Side-chain recognition between a nanobody and a transcobalamin-like domain

The target is a transcobalamin-like C-terminal domain-containing protein from Bacillaceae.

Target sequence: MKKWLFSFLVVLVMLTGCANDGEGASSEVTDPIDVDIIISLDNDAERLVDETLTVNDGANLLEVLTDEYDIEKTADGFIQSIEGHAQTSSAFWLFDVNGAPSEVGAGDVELSDGDDIHFDLHEYEG

Starting nanobody, the binder, numbered sequentially along its chain: QVQLQESGGGLVQAGGSLRLSCAKSGRTFSINIMGWFRQAPGKEREFVAAIFWKGGSTNYADSVKGRFTILRDKGMNTAYLQMNSLEPEDTAVYYCAAILRNPETKKLSLFWGQGTQVTVSS

Modelled complex:
Amino acid sequence: MKKWLFSFLVVLVMLTGCANDGEGASSEVTDPIDVDIIISLDNDAERLVDETLTVNDGANLLEVLTDEYDIEKTADGFIQSIEGHAQTSSAFWLFDVNGAPSEVGAGDVELSDGDDIHFDLHEYEG
Amino acid sequence: QVQLQESGGGLVQAGGSLRLSCAKSGRTFSINIMGWFRQAPGKEREFVAAIFWKGGSTNYADSVKGRFTILRDKGMNTAYLQMNSLEPEDTAVYYCAAILRNPETKKLSLFWGQGTQVTVSS
């Protein structure tokens, strides 16, 4: 089974497609930006997600993740599971923003155009 | 050479308070995240609270949110867990945990404290 995207030309059609009464023309994304999201396991040994999302400038990372992916988290926003893969006492979902470990939790990250976000679940050894 | 030194546990009545401390010794590794897990008899070790060292973001388990507060003193390389409104269900061994960054390799590693008993009696 392959995840071929040759039907992605459909996306092109949608770009040119006009909602007939798409009168909410002003309502799509007021200040669009593109961000790259990678979600992986075992120090990038397996990528579950590797895609570019278009969101509003300044969008909250945790909200974006929750809208796009299967996220389990505490009410405070501590991620416990992404795409059915749960943390343990020695394996954690940590993430990099633009190649560096994040200095804040995902719920405190505001996205900017071109941001590269990389979540990885792996075992940490001491 | 890196050690996490915990203190502050003990016996307390329900409704009472305790404050745990966890100090990182050694000047090599830098702190990325510090926090606590706990383990009650017969149960798995579970997340309690964490703080991102540079940015100060905090996260809490749902069971302790509003009752526990994690704080940091960056100058002392010390995290504190203020535990208020304690309940018998909070009885556990509390383990400090830290994600530390090796300055040479830039890799993150997990370090654990020895654990401290917290007992909440009714």

Every structure and binding outcome described here is a computational prediction rather than a measurement.

The first trial makes the mutation Phe52Ile in the binder's CDR2, and its predicted effect on binding is detrimental. In the baseline, the best design so far, Phe52 rests against the target loop formed by Glu103, Val104 and Gly105. The variant cannot be placed reliably on the target. Isoleucine is also hydrophobic, so the loss suggests a need for a flat ring.

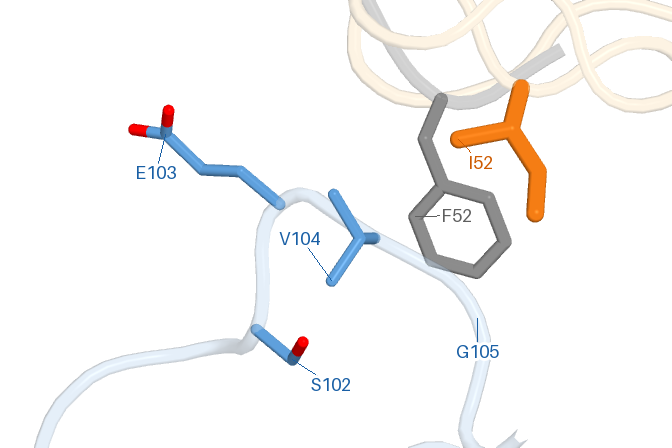
Phe52Ile beside target Glu103, Val104 and Gly105, with the old side chain in gray, the new one in orange and target residues in blue. Here and below, any dashes link polar atoms that lie close in one sampled model; the text counts only contacts that most of the models share.

In the Phe52Glu variant, predicted recognition of the target is much poorer, again with no dependable binding geometry. The mutation removes the ring and would bring a negative charge close to target Glu103, either of which could contribute.

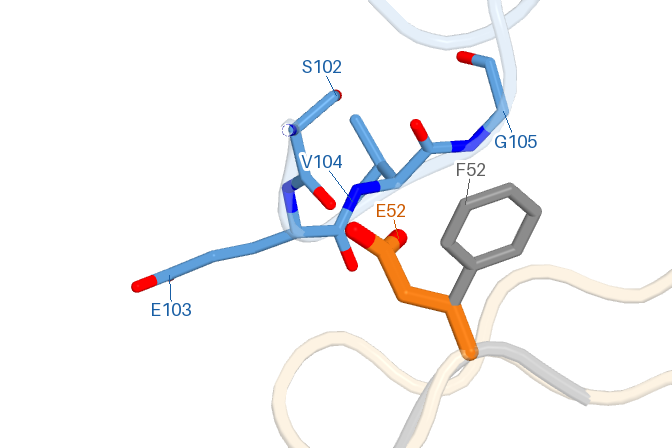
Phe52Glu laid onto the baseline pose, near target Ser102 through Gly105.

The CDR2 pair Gly55Ser/Ser57Tyr is computed to destabilize the complex greatly. In the baseline, binder Gly55 forms a main-chain hydrogen bond with target Glu103, while Ser57 hydrogen-bonds to the target's Gly105 backbone and to Asp108. The variant's placement is uncertain. Larger side chains may crowd this close approach, but their separate effects are unknown.

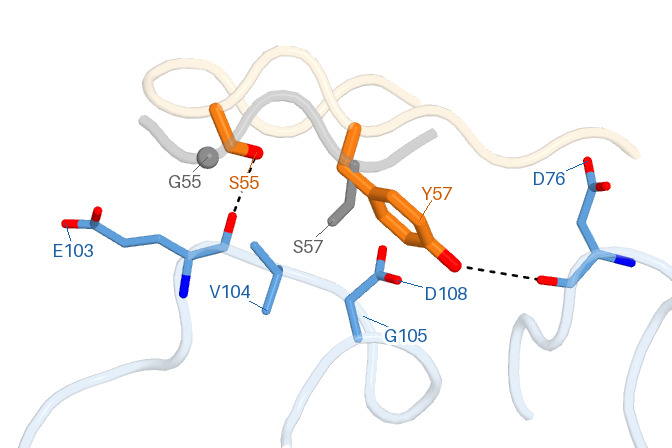
Gly55Ser/Ser57Tyr with target Asp76, Glu103, Val104, Gly105 and Asp108.

Ser57Asp/Ile99Glu seems to hurt modelled binding severely and yields no trustworthy arrangement of the complex. Binder Ile99, in CDR3, ordinarily lies against target Leu94 and Tyr124. The pair would put one carboxylate on that hydrophobic patch and another beside target Asp108, and both are plausible liabilities.

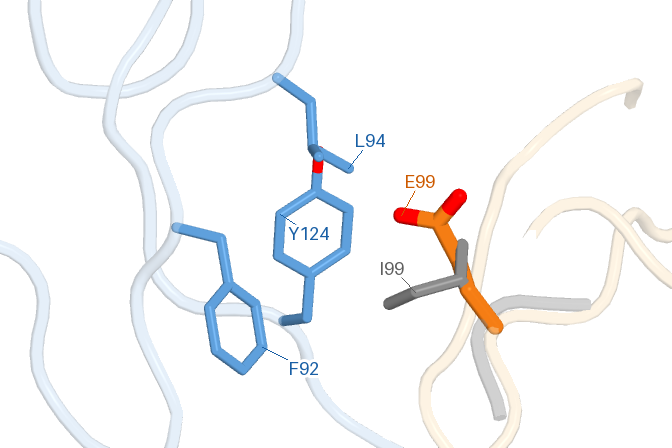
Ile99Glu laid onto the baseline pose, with target Phe92, Leu94 and Tyr124.

The interaction made by the Lys54Asn variant is predicted to keep roughly the strength of the baseline. Asparagine at this CDR2 position still touches target Glu103 but gives up the lysine's salt bridge, and binder Leu110 loses contact with target Ser90. The charge pair apparently contributes little. The mutation is not carried forward.

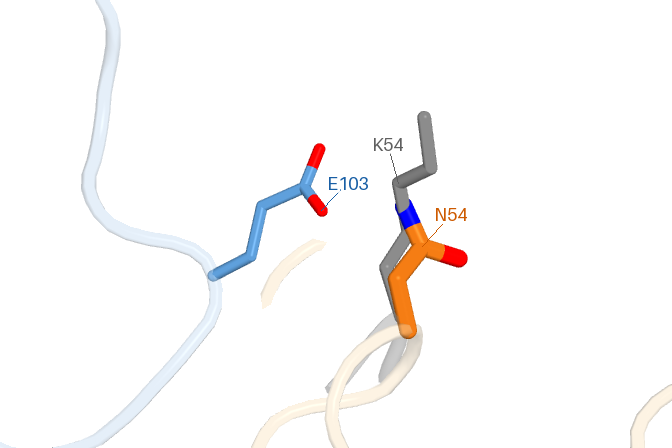
Lys54Asn next to target Glu103.

The computed effect of Asn59Phe on binding is favorable. In CDR2, the asparagine meets only target Phe78, whereas phenylalanine also reaches Asp76, Gly77 and Gly105. Glycines leave their backbone accessible, and a broad ring probably profits by covering this surface where two target loops meet. The variant becomes the baseline.

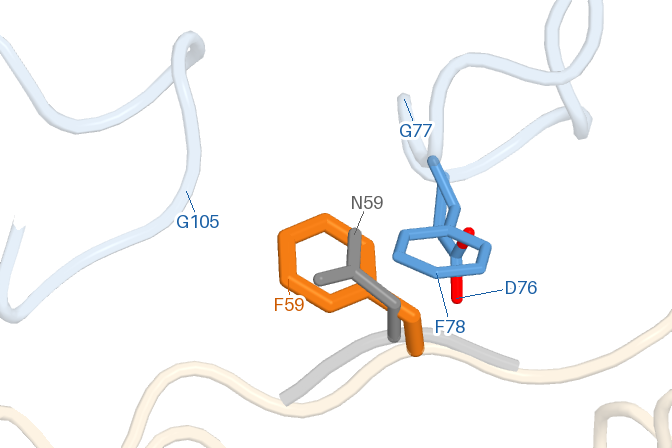
Asn59Phe among target Asp76, Gly77, Phe78 and Gly105.

In the Phe52Tyr/Leu110Gln variant, predicted recognition is much better. Binder Tyr52 preserves the ring's contacts with target Glu103 through Gly105. In CDR3, Gln110 retains leucine's packing against target Phe92 and Tyr124 and its main-chain bond to Gly126, while trading contact with Ser90 for a hydrogen bond to the Ser89 backbone. Elsewhere, binder Ser57 gains contact with target Val104, Arg45 leaves target Ser89, and Lys65 loses its salt bridge to target Asp76. The new hydrogen bond is an attractive explanation, but this trial cannot divide the credit. Both mutations enter the baseline.

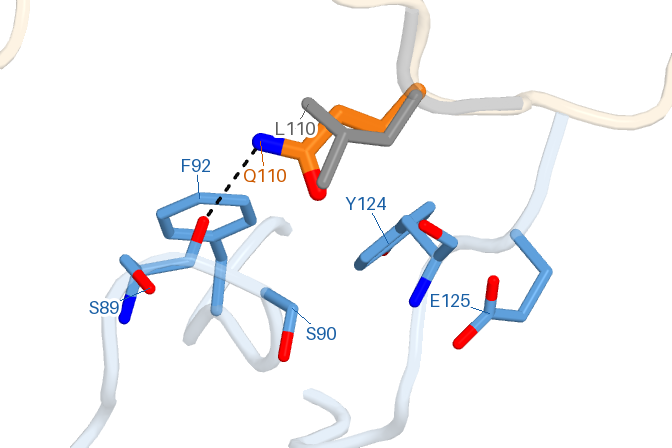
Leu110Gln with target Ser89, Ser90, Phe92, Tyr124 and Glu125.

Phe59Met is predicted to destabilize the complex markedly. Methionine holds on to target Phe78 but loses Asp76, Gly77 and Gly105, and the return of binder Lys65's salt bridge to Asp76 does not compensate. A flexible chain seems to cover this surface poorly, so the baseline keeps phenylalanine.

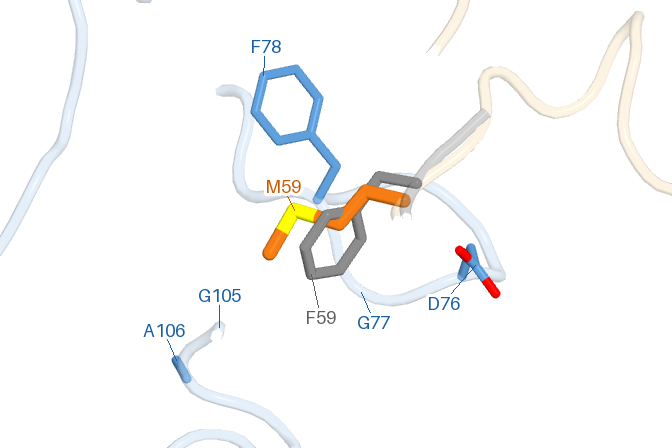
Phe59Met near target Asp76, Gly77, Phe78, Gly105 and Ala106.

Gln110Asn seems to hurt computed binding badly. Shorter by one methylene, asparagine still lies against target Phe92 and Tyr124 but makes no hydrogen bond to the Ser89 backbone. Binder Phe37, Ser57 and Ile99 also lose their respective contacts with target Ser89, Val104 and Tyr124. Since the amide group is unchanged, its reach probably matters.

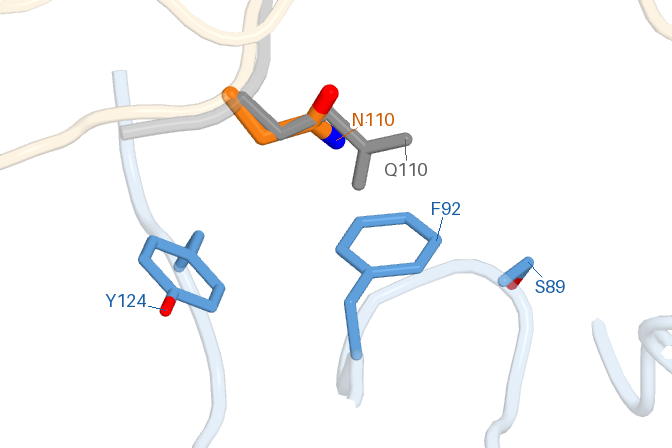
Gln110Asn, with the old binder laid onto the new pose, beside target Ser89, Phe92 and Tyr124.

The interaction made by the Ser109Pro variant loses much of the baseline's predicted strength. This CDR3 serine only grazes target Tyr124, Glu125 and Gly126, and proline grazes the latter two, so the contacts do not explain the loss. Proline may constrain the backbone that positions binder Gln110.

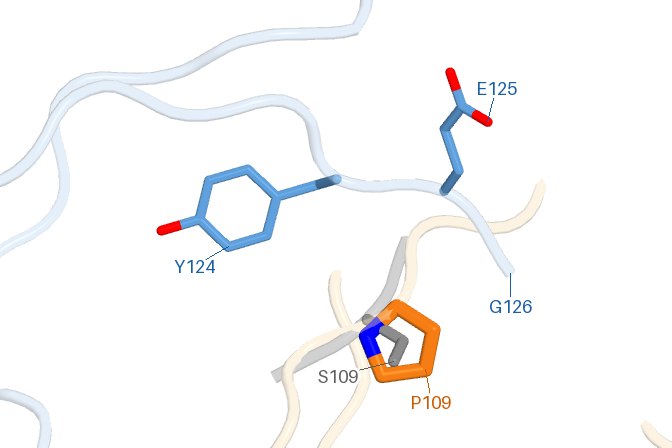
Ser109Pro alongside target Tyr124, Glu125 and Gly126.

The modelled effect of Ile99Met/Gln110Glu on binding is strongly detrimental. Binder Met99 keeps target Leu94 and Tyr124 but loses Phe92, which isoleucine touches in the current baseline. Glu110 adds a main-chain bond to target Glu125 but lacks the bond to Ser89, consistent with a carboxylate's inability to donate hydrogen bonds. Binder Gly55 also loses its bond to target Glu103. Neither mutation can be blamed individually.

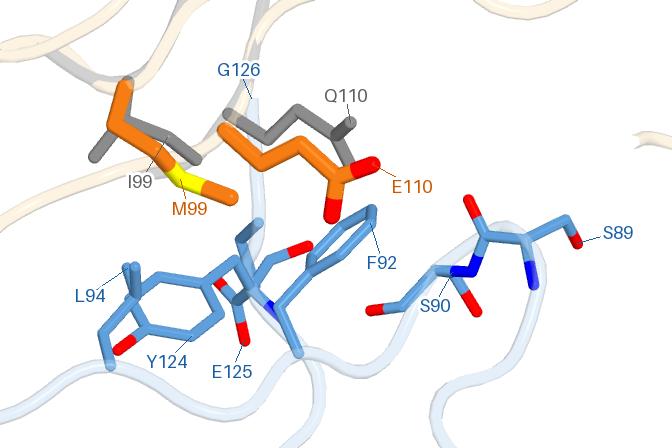
Ile99Met/Gln110Glu with target Ser89, Ser90, Phe92, Leu94 and Tyr124 through Gly126.

In the Ser57Asp variant, predicted recognition is far poorer. Aspartate retains contact with target Val104 and a hydrogen bond to the Gly105 backbone, but the serine's bond to target Asp108 gives way to a close approach of like charges. Repulsion is the likely cause, and it may also have contributed to the Ser57Asp/Ile99Glu result.

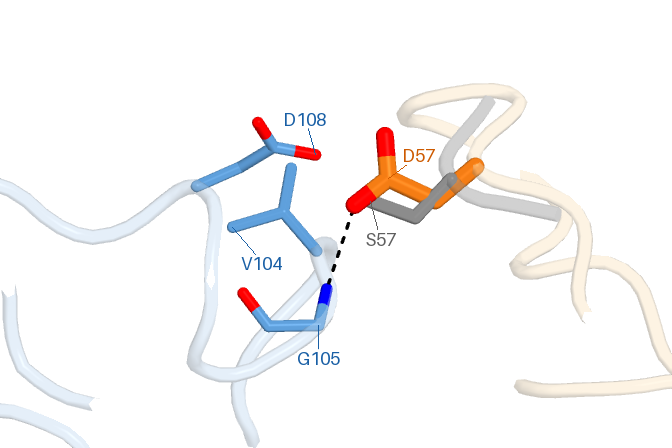
Ser57Asp facing target Val104, Gly105 and Asp108.

Tyr52Lys is computed to destabilize the complex severely, leaving its geometry unresolved. A positive charge might seem suited to target Glu103, but it comes at the cost of the ring lying along Glu103 through Gly105. Aliphatic, acidic and basic replacements have now all fared poorly, which points to aromatic shape as the requirement.

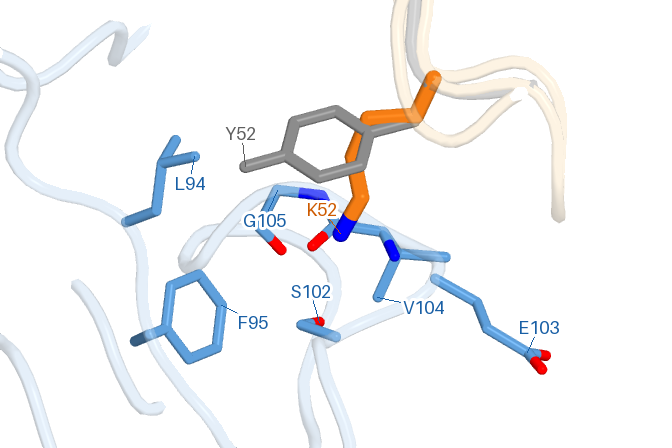
Tyr52Lys laid onto the baseline pose, near target Leu94, Phe95 and Ser102 through Gly105.

Phe59Leu seems to matter little for predicted binding. Leucine keeps target Gly77 and Phe78 while giving up Asp76 and Gly105. Nearby, binder Asp62 gains contact with target Thr74 and Lys65 regains its salt bridge to Asp76, although a few contacts lapse elsewhere. Unlike methionine, the branched leucine still covers Gly77, which may be why it is tolerated. Phe59 stays in the baseline.

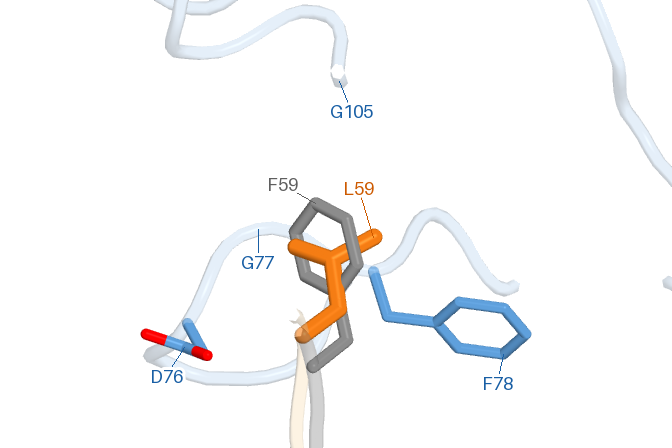
Phe59Leu with target Asp76, Gly77, Phe78 and Gly105.

The interaction made by the Asn32Tyr variant gains predicted strength over the baseline. This CDR1 position keeps its hydrogen bond to the backbone of target Ser102, and the ring adds packing against Pro101 and Ser102. Aromatic rings often sit well against proline, and the added surface plausibly outweighs the contacts lost between binder Ile99 and target Leu94 and between binder Arg101 and target Pro101. The mutation is carried forward.

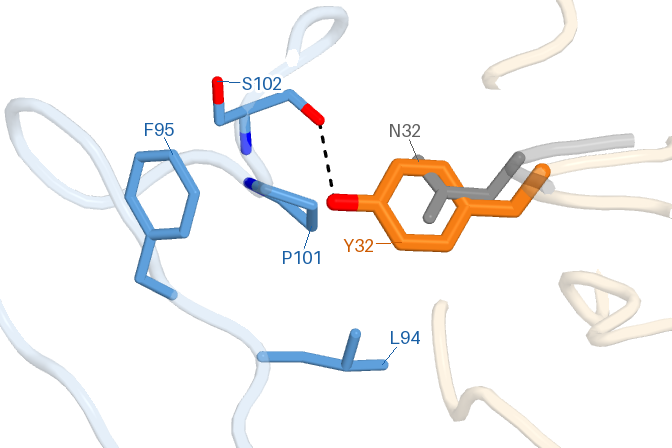
Asn32Tyr beside target Leu94, Phe95, Pro101 and Ser102.

The predicted effect of Tyr52Phe/Phe59Asn, which restores two starting residues, is detrimental. Binder Phe52 touches the same target residues as tyrosine, while Asn59 retreats to Phe78 alone. The lost coverage agrees with the earlier gain from Asn59Phe, though a contribution from the missing tyrosine hydroxyl cannot be excluded.

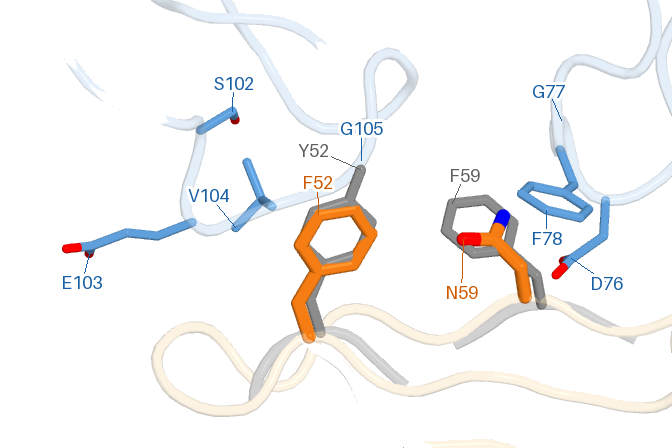
Tyr52Phe/Phe59Asn with target Asp76 through Phe78 and Ser102 through Gly105.

In the Gly55His variant, modelled recognition is poorer. Histidine leans against target Glu103 and Val104, but the main-chain bond to Glu103 disappears, and binder Ser57 loses its hold on Val104 and the Gly105 backbone. The salt bridge to Glu103 passes from binder Lys54 to Arg101. The added bulk appears to disturb the close backbone fit that glycine allows.

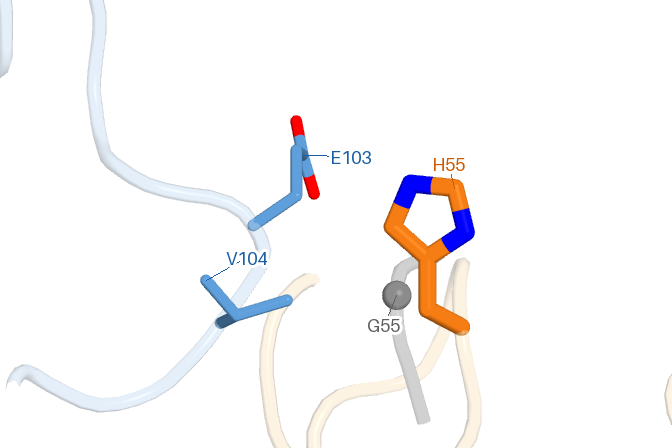
Gly55His against target Glu103 and Val104.

Ile99Phe is predicted to destabilize the complex substantially. The ring retains target Phe92 and Tyr124 and adds Leu94, so its own contacts do not account for the loss. Binder Gln110, however, shifts a main-chain bond from target Tyr124 to Glu125, suggesting that the larger residue displaces the neighboring backbone. Ile99 is retained.

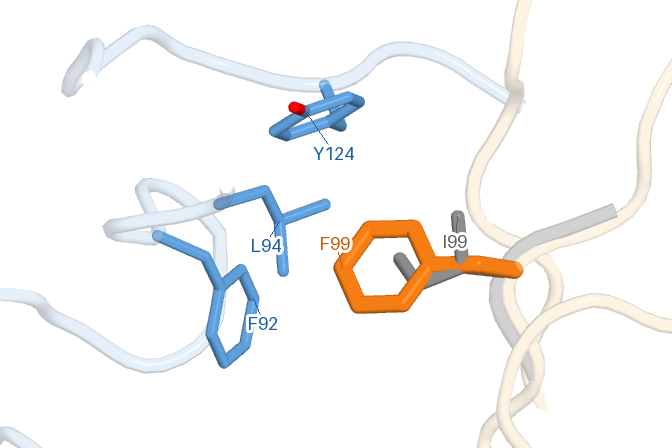
Ile99Phe among target Phe92, Leu94 and Tyr124.

The best design overall is Asn32Tyr/Phe52Tyr/Asn59Phe/Leu110Gln. It has a confidently modelled interface and is predicted to bind far better than the starting nanobody.

Final sequence: QVQLQESGGGLVQAGGSLRLSCAKSGRTFSIYIMGWFRQAPGKEREFVAAIYWKGGSTFYADSVKGRFTILRDKGMNTAYLQMNSLEPEDTAVYYCAAILRNPETKKLSQFWGQGTQVTVSS

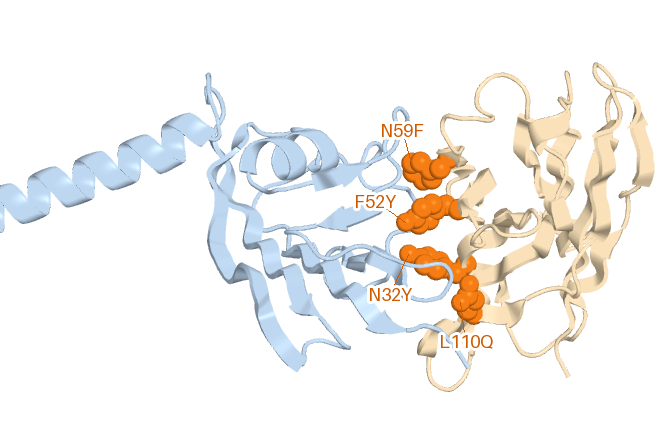
The final complex, with the target in pale blue, the binder in pale orange and side chains that differ from the start as orange spheres.

Against this target, the predictions favor broad side chains laid over its loops. Binder position 52 needs an aromatic ring along target Glu103 through Gly105, and tyrosine at 32 adds coverage of Pro101 and Ser102. Position 59 does best with phenylalanine or leucine over target Gly77 and Phe78, whereas methionine and asparagine fall short. Within CDR2, the models prefer glycine at 55 and a small, neutral serine at 57, preserving hydrogen bonds to target Glu103, Gly105 and Asp108. The charge at 54 appears dispensable.

At target Phe92 and Tyr124, the predictions favor a moderately sized isoleucine at binder position 99 and glutamine at 110, long enough to reach the target's Ser89 backbone. Framework residues, untested here, complete the modelled interface: Phe37, Phe47 and Trp112 supply packing, while Tyr60, Asp62 and Lys65 engage target Thr74 through Asp76. The changes to avoid are loss of the ring at 52, an acid at 57, added bulk at 55 or 99, proline at 109 and a shorter amide at 110.